# Designing a minibinder against a DUF2513 protein

The target is a DUF2513 domain-containing protein from Flavobacteriaceae.

Target sequence: MILDYDKIKLFLKIFIEDENPFLNTVEIFSKLNYNINNDIETKEVWHYLKLLSEQKLIECIEDKENLGFSFLGNGRIVCSVKKIRITNSGYQTYEIITTNKIWNKIKTPLKTFGVESLKQIPSLAIKIITESI

Starting binder sequence: NRIRRIIMINERLIKELEEDVEELEYLIEKYNASEETRLYLEFLQHDYDVLKEFVDNMDDDDDEDELEFVTDLLEEAIDFVEEVIEEVKRAA

Predicted starting complex, target first:
Amino acid sequence: MILDYDKIKLFLKIFIEDENPFLNTVEIFSKLNYNINNDIETKEVWHYLKLLSEQKLIECIEDKENLGFSFLGNGRIVCSVKKIRITNSGYQTYEIITTNKIWNKIKTPLKTFGVESLKQIPSLAIKIITESI
Amino acid sequence: NRIRRIIMINERLIKELEEDVEELEYLIEKYNASEETRLYLEFLQHDYDVLKEFVDNMDDDDDEDELEFVTDLLEEAIDFVEEVIEEVKRAA
Repeated sequence: MILDYDKIKLFLKIFIEDENPFLNTVEIFSKLNYNINNDIETKEVWHYLKLLSEQKLIECIEDKENLGFSFLGNGRIVCSVKKIRITNSGYQTYEIITTNKIWNKIKTPLKTFGVESLKQIPSLAIKIITESI
Repeated sequence: NRIRRIIMINERLIKELEEDVEELEYLIEKYNASEETRLYLEFLQHDYDVLKEFVDNMDDDDDEDELEFVTDLLEEAIDFVEEVIEEVKRAA
């Protein structure tokens, strides 16, 4: 699956704009203006939250490895309401990908290397700023 | 046997969830609950519909681990709807 960095920005942004330290599942769908009854939108929420959680940019407070999405044998999805927060790495990543000067220098390498590079964005940004590439 | 017992538990829990979701719907209308509470009802109705379809198609050939997982989902949904019901009553 190809990473959409605009979606990554959107999914991090909803946590950053809220004064609360976490969002629950209902609040996440509401802030995205996504409908849980829309299978395409619900699968997208699951995909991006799972991606961000695997990269440790967000985490579920109750169970760090369980975002509350469950796939049944008939292919349908059930969403348990969970409390999810952005991590320090998530804040740093959002700041970098929304700072045009830094982001323009790193997005081509990141596009080439894929998902595992999200967690490394802060380190890569520091390296690019301090050294010639 | 164990599989049949889990099926009977899930059949009881889906009925309990149905009754709780219906009670929440009634209380939301009676007390004109917030838009946030109405969104919680939409999530619960969706989960009920999905879980109900699964429960209606269970049989003795189903995977025991999947059946137990559904029990956990039903219990979590019931706990959540009852918490929302209490919040609506408290705010009334």

All structures and binding effects described here are predicted by computation, not measured.

## Binder helices 2 and 3

What does L39V + F43S + F69Y + F80M, spanning helices 2 and 3, do to the starting binder?

Prediction: It greatly impairs binding. Originally, binder L39 and F43 share target V26, F43 also reaches target F29 and I36, and binder F69 and F80 rest on target S70 and V81, respectively. The new design cannot be placed reliably on the target. Lost hydrophobic bulk is a plausible cause, though no substitution can be singled out.

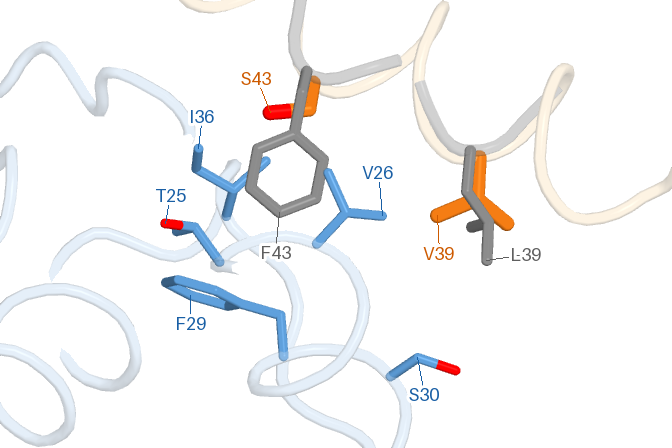
F43S and L39V overlaid on the earlier pose, with old side chains gray, new ones orange and target residues, including V26, F29 and I36, blue. Dashes in these pictures mark polar contacts in a single prediction; only those that persist from model to model count as bonds in the text.

How does F43E alone, in helix 2, compare with the start?

Prediction: The calculation strongly disfavors it. The ring lying against target V26, F29 and I36 becomes a carboxylate, and no dependable binding pose emerges. Taking a charge out of water to face these nonpolar side chains is probably costly.

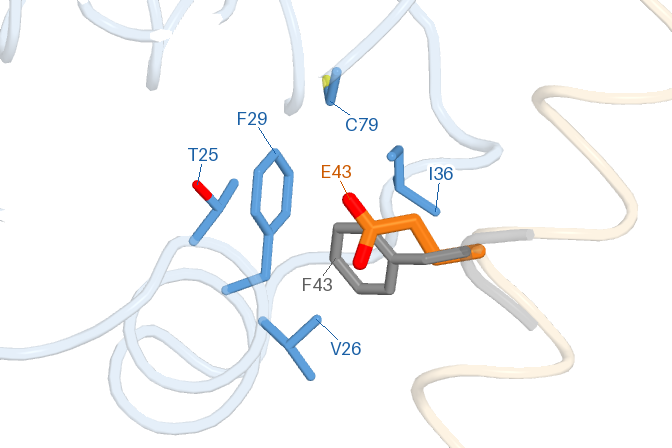
F43E overlaid on the earlier pose, near target V26, F29 and I36.

What about the same exchange farther along helix 2, F54E?

Prediction: This design is expected to bind better and becomes the current lead. Like the ring it replaces, E54 lies against target L72. Binder F43 gains contacts with target T25 and V81, while binder E66 loses its hydrogen bond to the target G73 backbone. Position 54 may be exposed enough for glutamate's carbons to touch the leucine while its charge stays solvated.

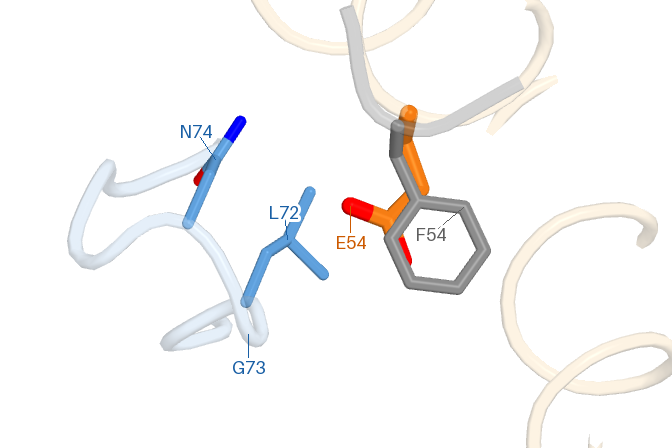
F54E beside target L72, G73 and N74.

With E54 in place, what follows from L39K + D47Y + E76W + F80W?

Prediction: The set is strongly deleterious to binding. In the current lead, binder L39 grazes target V26 and S30, and binder D47 hydrogen-bonds to the target C79 backbone. Binder E76 forms a salt bridge with target K82, and binder F80 meets target V81. The substitutions leave no credible complex, perhaps because they remove polar pairings while adding bulky rings.

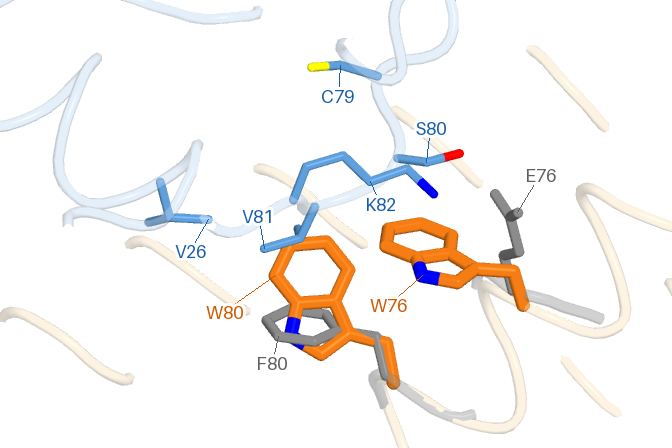
E76W and F80W overlaid on the earlier pose, near target S80, V81 and K82.

How does F43V + H46M + L51V + F80L, all nonpolar replacements, fare?

Prediction: Modelled binding is far worse. Binder F43 normally covers the patch around target F29, binder H46 hydrogen-bonds to target N37 and the I77 backbone, and binder L51 and F80 touch target V78 and V81. With no reliable pose afterward, the cause is uncertain, but hydrophobicity without the same shapes and polar groups appears insufficient.

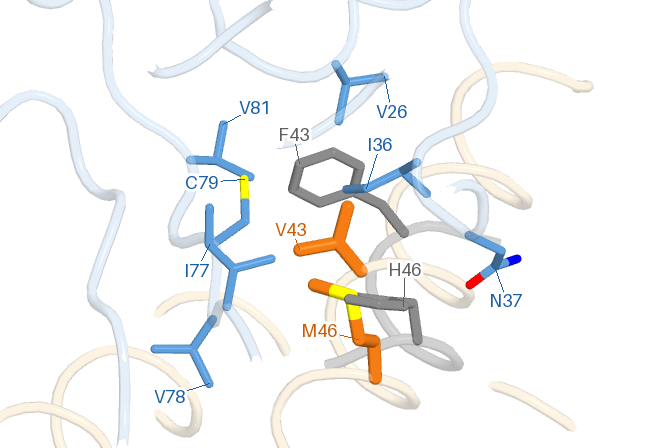
F43V and H46M with target V26, I36, N37 and I77.

## Around target N74, and binder helix 1

What happens with V50A, in helix 2?

Prediction: The calculation favors it, so the current lead now carries V50A + F54E. Valine touched target R76 and V78; alanine keeps the R76 contact and hydrogen-bonds through its backbone to target N74. Binder E54 also gains hydrogen bonds to that asparagine and its backbone. The smaller side chain may let this target loop approach, outweighing the loss of binder H46's hydrogen bonds and binder F43's contact with target V81.

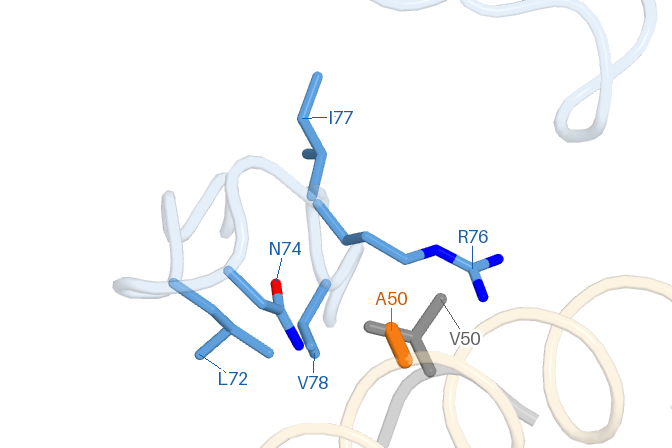
V50A with target N74, R76 and V78.

Does E16D, in helix 1, matter?

Prediction: It is neutral for binding and is not kept. Neither side chain makes a lasting target contact, so shortening this acid presumably leaves the interface alone.

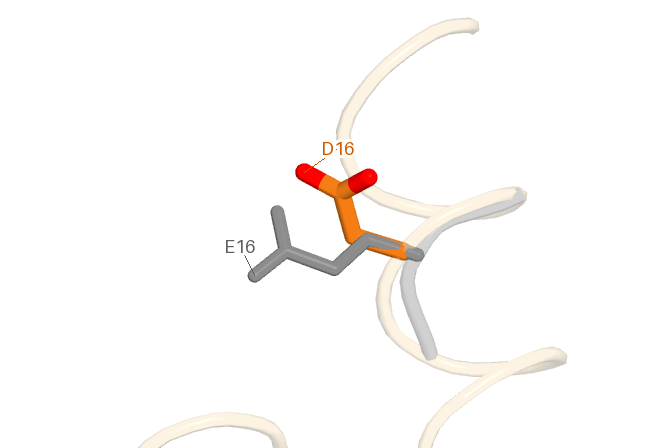
E16D, with no target residue near enough to draw.

What does N57M do in helix 2?

Prediction: Computed binding stays about the same, and the current lead stands. Asparagine has no persistent target contact and methionine only brushes target N74, apparently too lightly to matter.

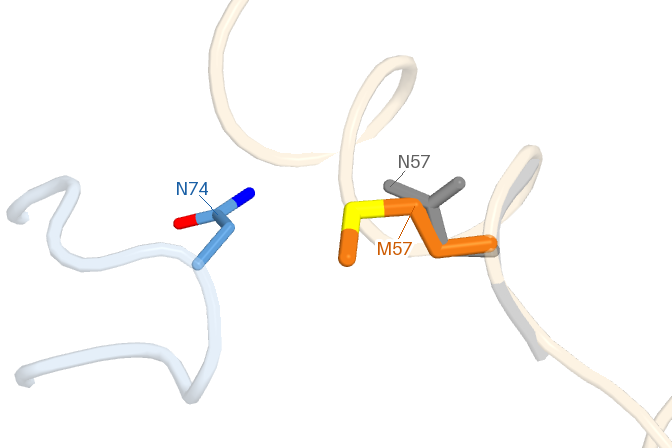
N57M beside target N74.

## Facing the target's helix and strand

How does F43Y + D47K + L51F + F80Y, across helices 2 and 3, compare?

Prediction: Binding is expected to be severely impaired. In the current lead, binder F43 contacts target V26, F29, I36 and C79, binder D47 and L51 lie against target V78, and binder F80 meets target V81. No convincing pose survives. Larger rings may crowd the interface, and lysine's side chain cannot accept a hydrogen bond as aspartate's can.

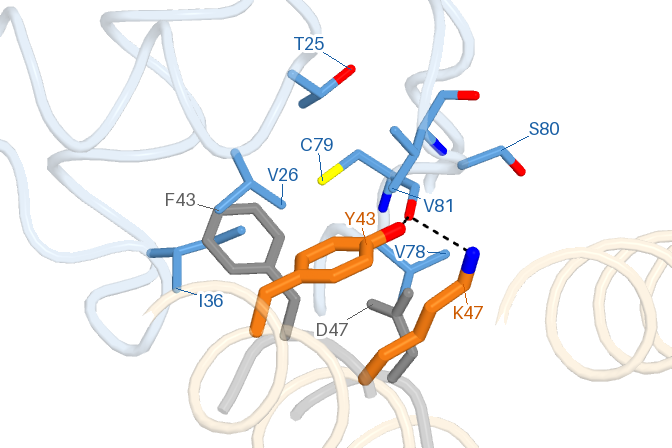
F43Y and D47K with target V26, I36, V78 and C79.

What is the effect of L39F + D47E + D49L + E54L, all in helix 2?

Prediction: This design binds worse in the calculation. Binder F39 extends beyond target V26 to F29 and S30, and binder E47 preserves the hydrogen bond to target C79. However, binder L49 loses a faint contact with target R76, and binder L54 keeps target L72 but gives up the hydrogen bonds to target N74. That loss may outweigh the added packing, although the four effects cannot be separated.

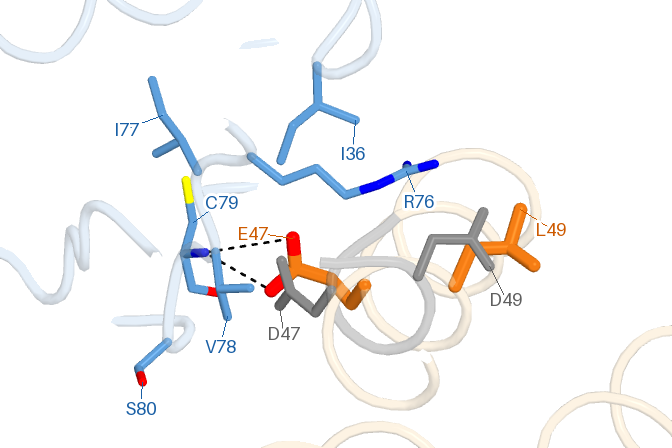
D47E and D49L with target R76, V78 and C79.

And D47A by itself?

Prediction: It is highly deleterious to binding. Aspartate fits against target V78 and C79 and hydrogen-bonds to the latter's backbone, whereas alanine scarcely reaches target V78. This suggests that the target strand needs a polar partner for its exposed backbone.

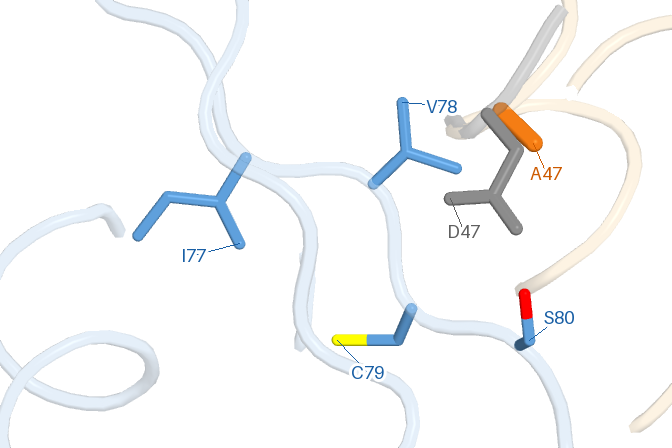
D47A beside target V78 and C79.

What does H46V, one residue earlier, do?

Prediction: It impairs modelled binding. Both histidine and valine contact target I36 and N37, so the contacts do not explain the difference. Valine's lower helix propensity is one possibility.

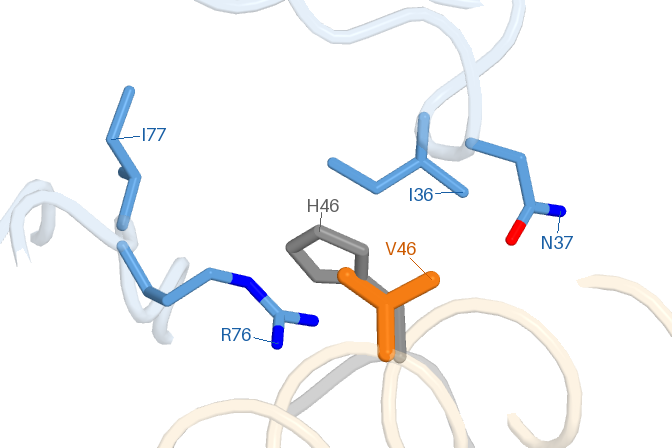
H46V beside target I36 and N37.

How does helix 2 respond to F43Y alone?

Prediction: The design is expected to bind far worse. Tyrosine keeps target V26, F29 and I36 but loses target C79. Its added hydroxyl may lack room or a hydrogen-bond partner. Together with F43E, this points to a closely fitting nonpolar site.

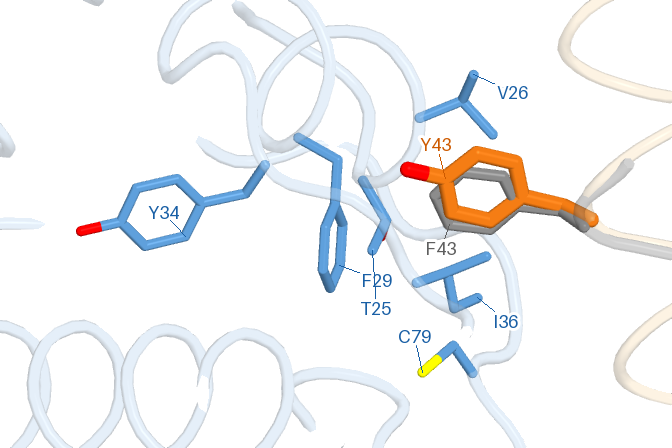
F43Y among target V26, F29, I36 and C79.

## Helix 3 and its neighbors on helix 2

What comes of L73K, in helix 3?

Prediction: The calculation disfavors it. Leucine rests on target S70; lysine keeps that contact, adds a hydrogen bond to it and reaches target V78. Meanwhile, binder E76 loses its salt bridge with target K82. The new lysine may compete for that glutamate, so a local gain could cost a neighboring interaction.

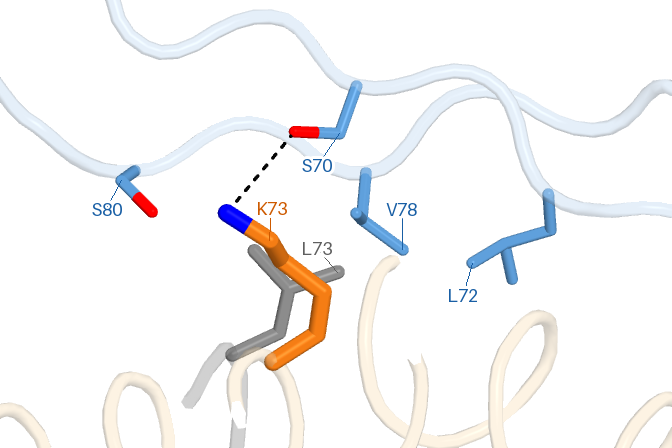
L73K with target S70, L72, V78 and S80.

Where does Y40I + D47E + E76R + F80L leave the design?

Prediction: Computed binding is much worse. In the current lead, binder Y40 and D47 hydrogen-bond to target N24 and C79, while binder E76 and F80 engage target K82 and V81. The new design has no trustworthy pose. Repulsion between binder R76 and target K82 is one candidate cause. D47E also appears in an earlier disfavored set, but is not tested alone.

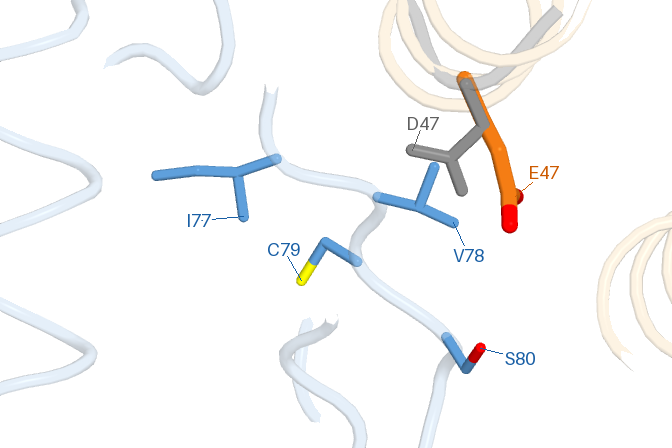
D47E overlaid on the earlier pose, near target V78 and C79.

What about R12K + Y40R + D47N + N57M, in helices 1 and 2?

Prediction: The combination improves modelled binding and becomes the current lead. Binder position 12 still has no stable target contact. Binder R40 keeps target V26 but drops the hydrogen bond to target N24, which binder E36 now supplies. Binder N47 retains the bond to the target C79 backbone, suggesting that a negative charge is unnecessary there. Binder M57 settles against target N74, and binder H46 regains its hydrogen bonds to target N37 and I77. No single substitution earns the credit, and N57M alone is predicted to be neutral.

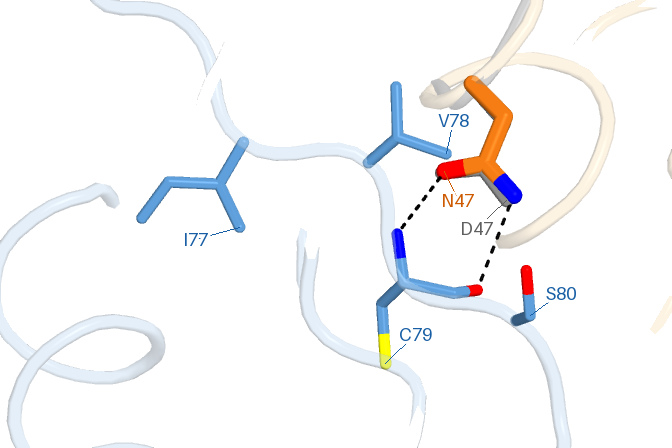
D47N beside target V78 and C79.

## The whole interface

The best design carries R12K + Y40R + D47N + V50A + F54E + N57M and is predicted to bind far better than the start, with a confidently modelled interface.

Final binder sequence: NRIRRIIMINEKLIKELEEDVEELEYLIEKYNASEETRLRLEFLQHNYDALKEEVDMMDDDDDEDELEFVTDLLEEAIDFVEEVIEEVKRAA

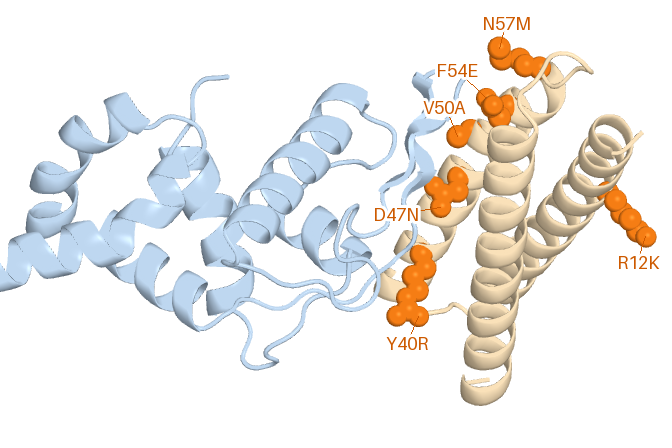
The final complex, with the target pale blue, the binder pale orange and side chains that differ from the start as orange spheres.

The predictions favor an interface carried mainly by binder helix 2. They call for phenylalanine at 43 against target V26, F29 and I36, histidine at binder 46, and a compact hydrogen-bond acceptor, aspartate or asparagine, at binder 47 facing the target C79 backbone. Near target N74, they prefer a small alanine at binder 50 and a polar glutamate at 54.

On binder helix 3, they favor keeping leucine at 73. Binder E76, paired with target K82, and binder F80, against target V81, also seem worth retaining, though both are changed only in combinations. The calculations argue against a carboxylate or hydroxyl at binder 43, valine at 46, alanine at 47 and lysine at 73.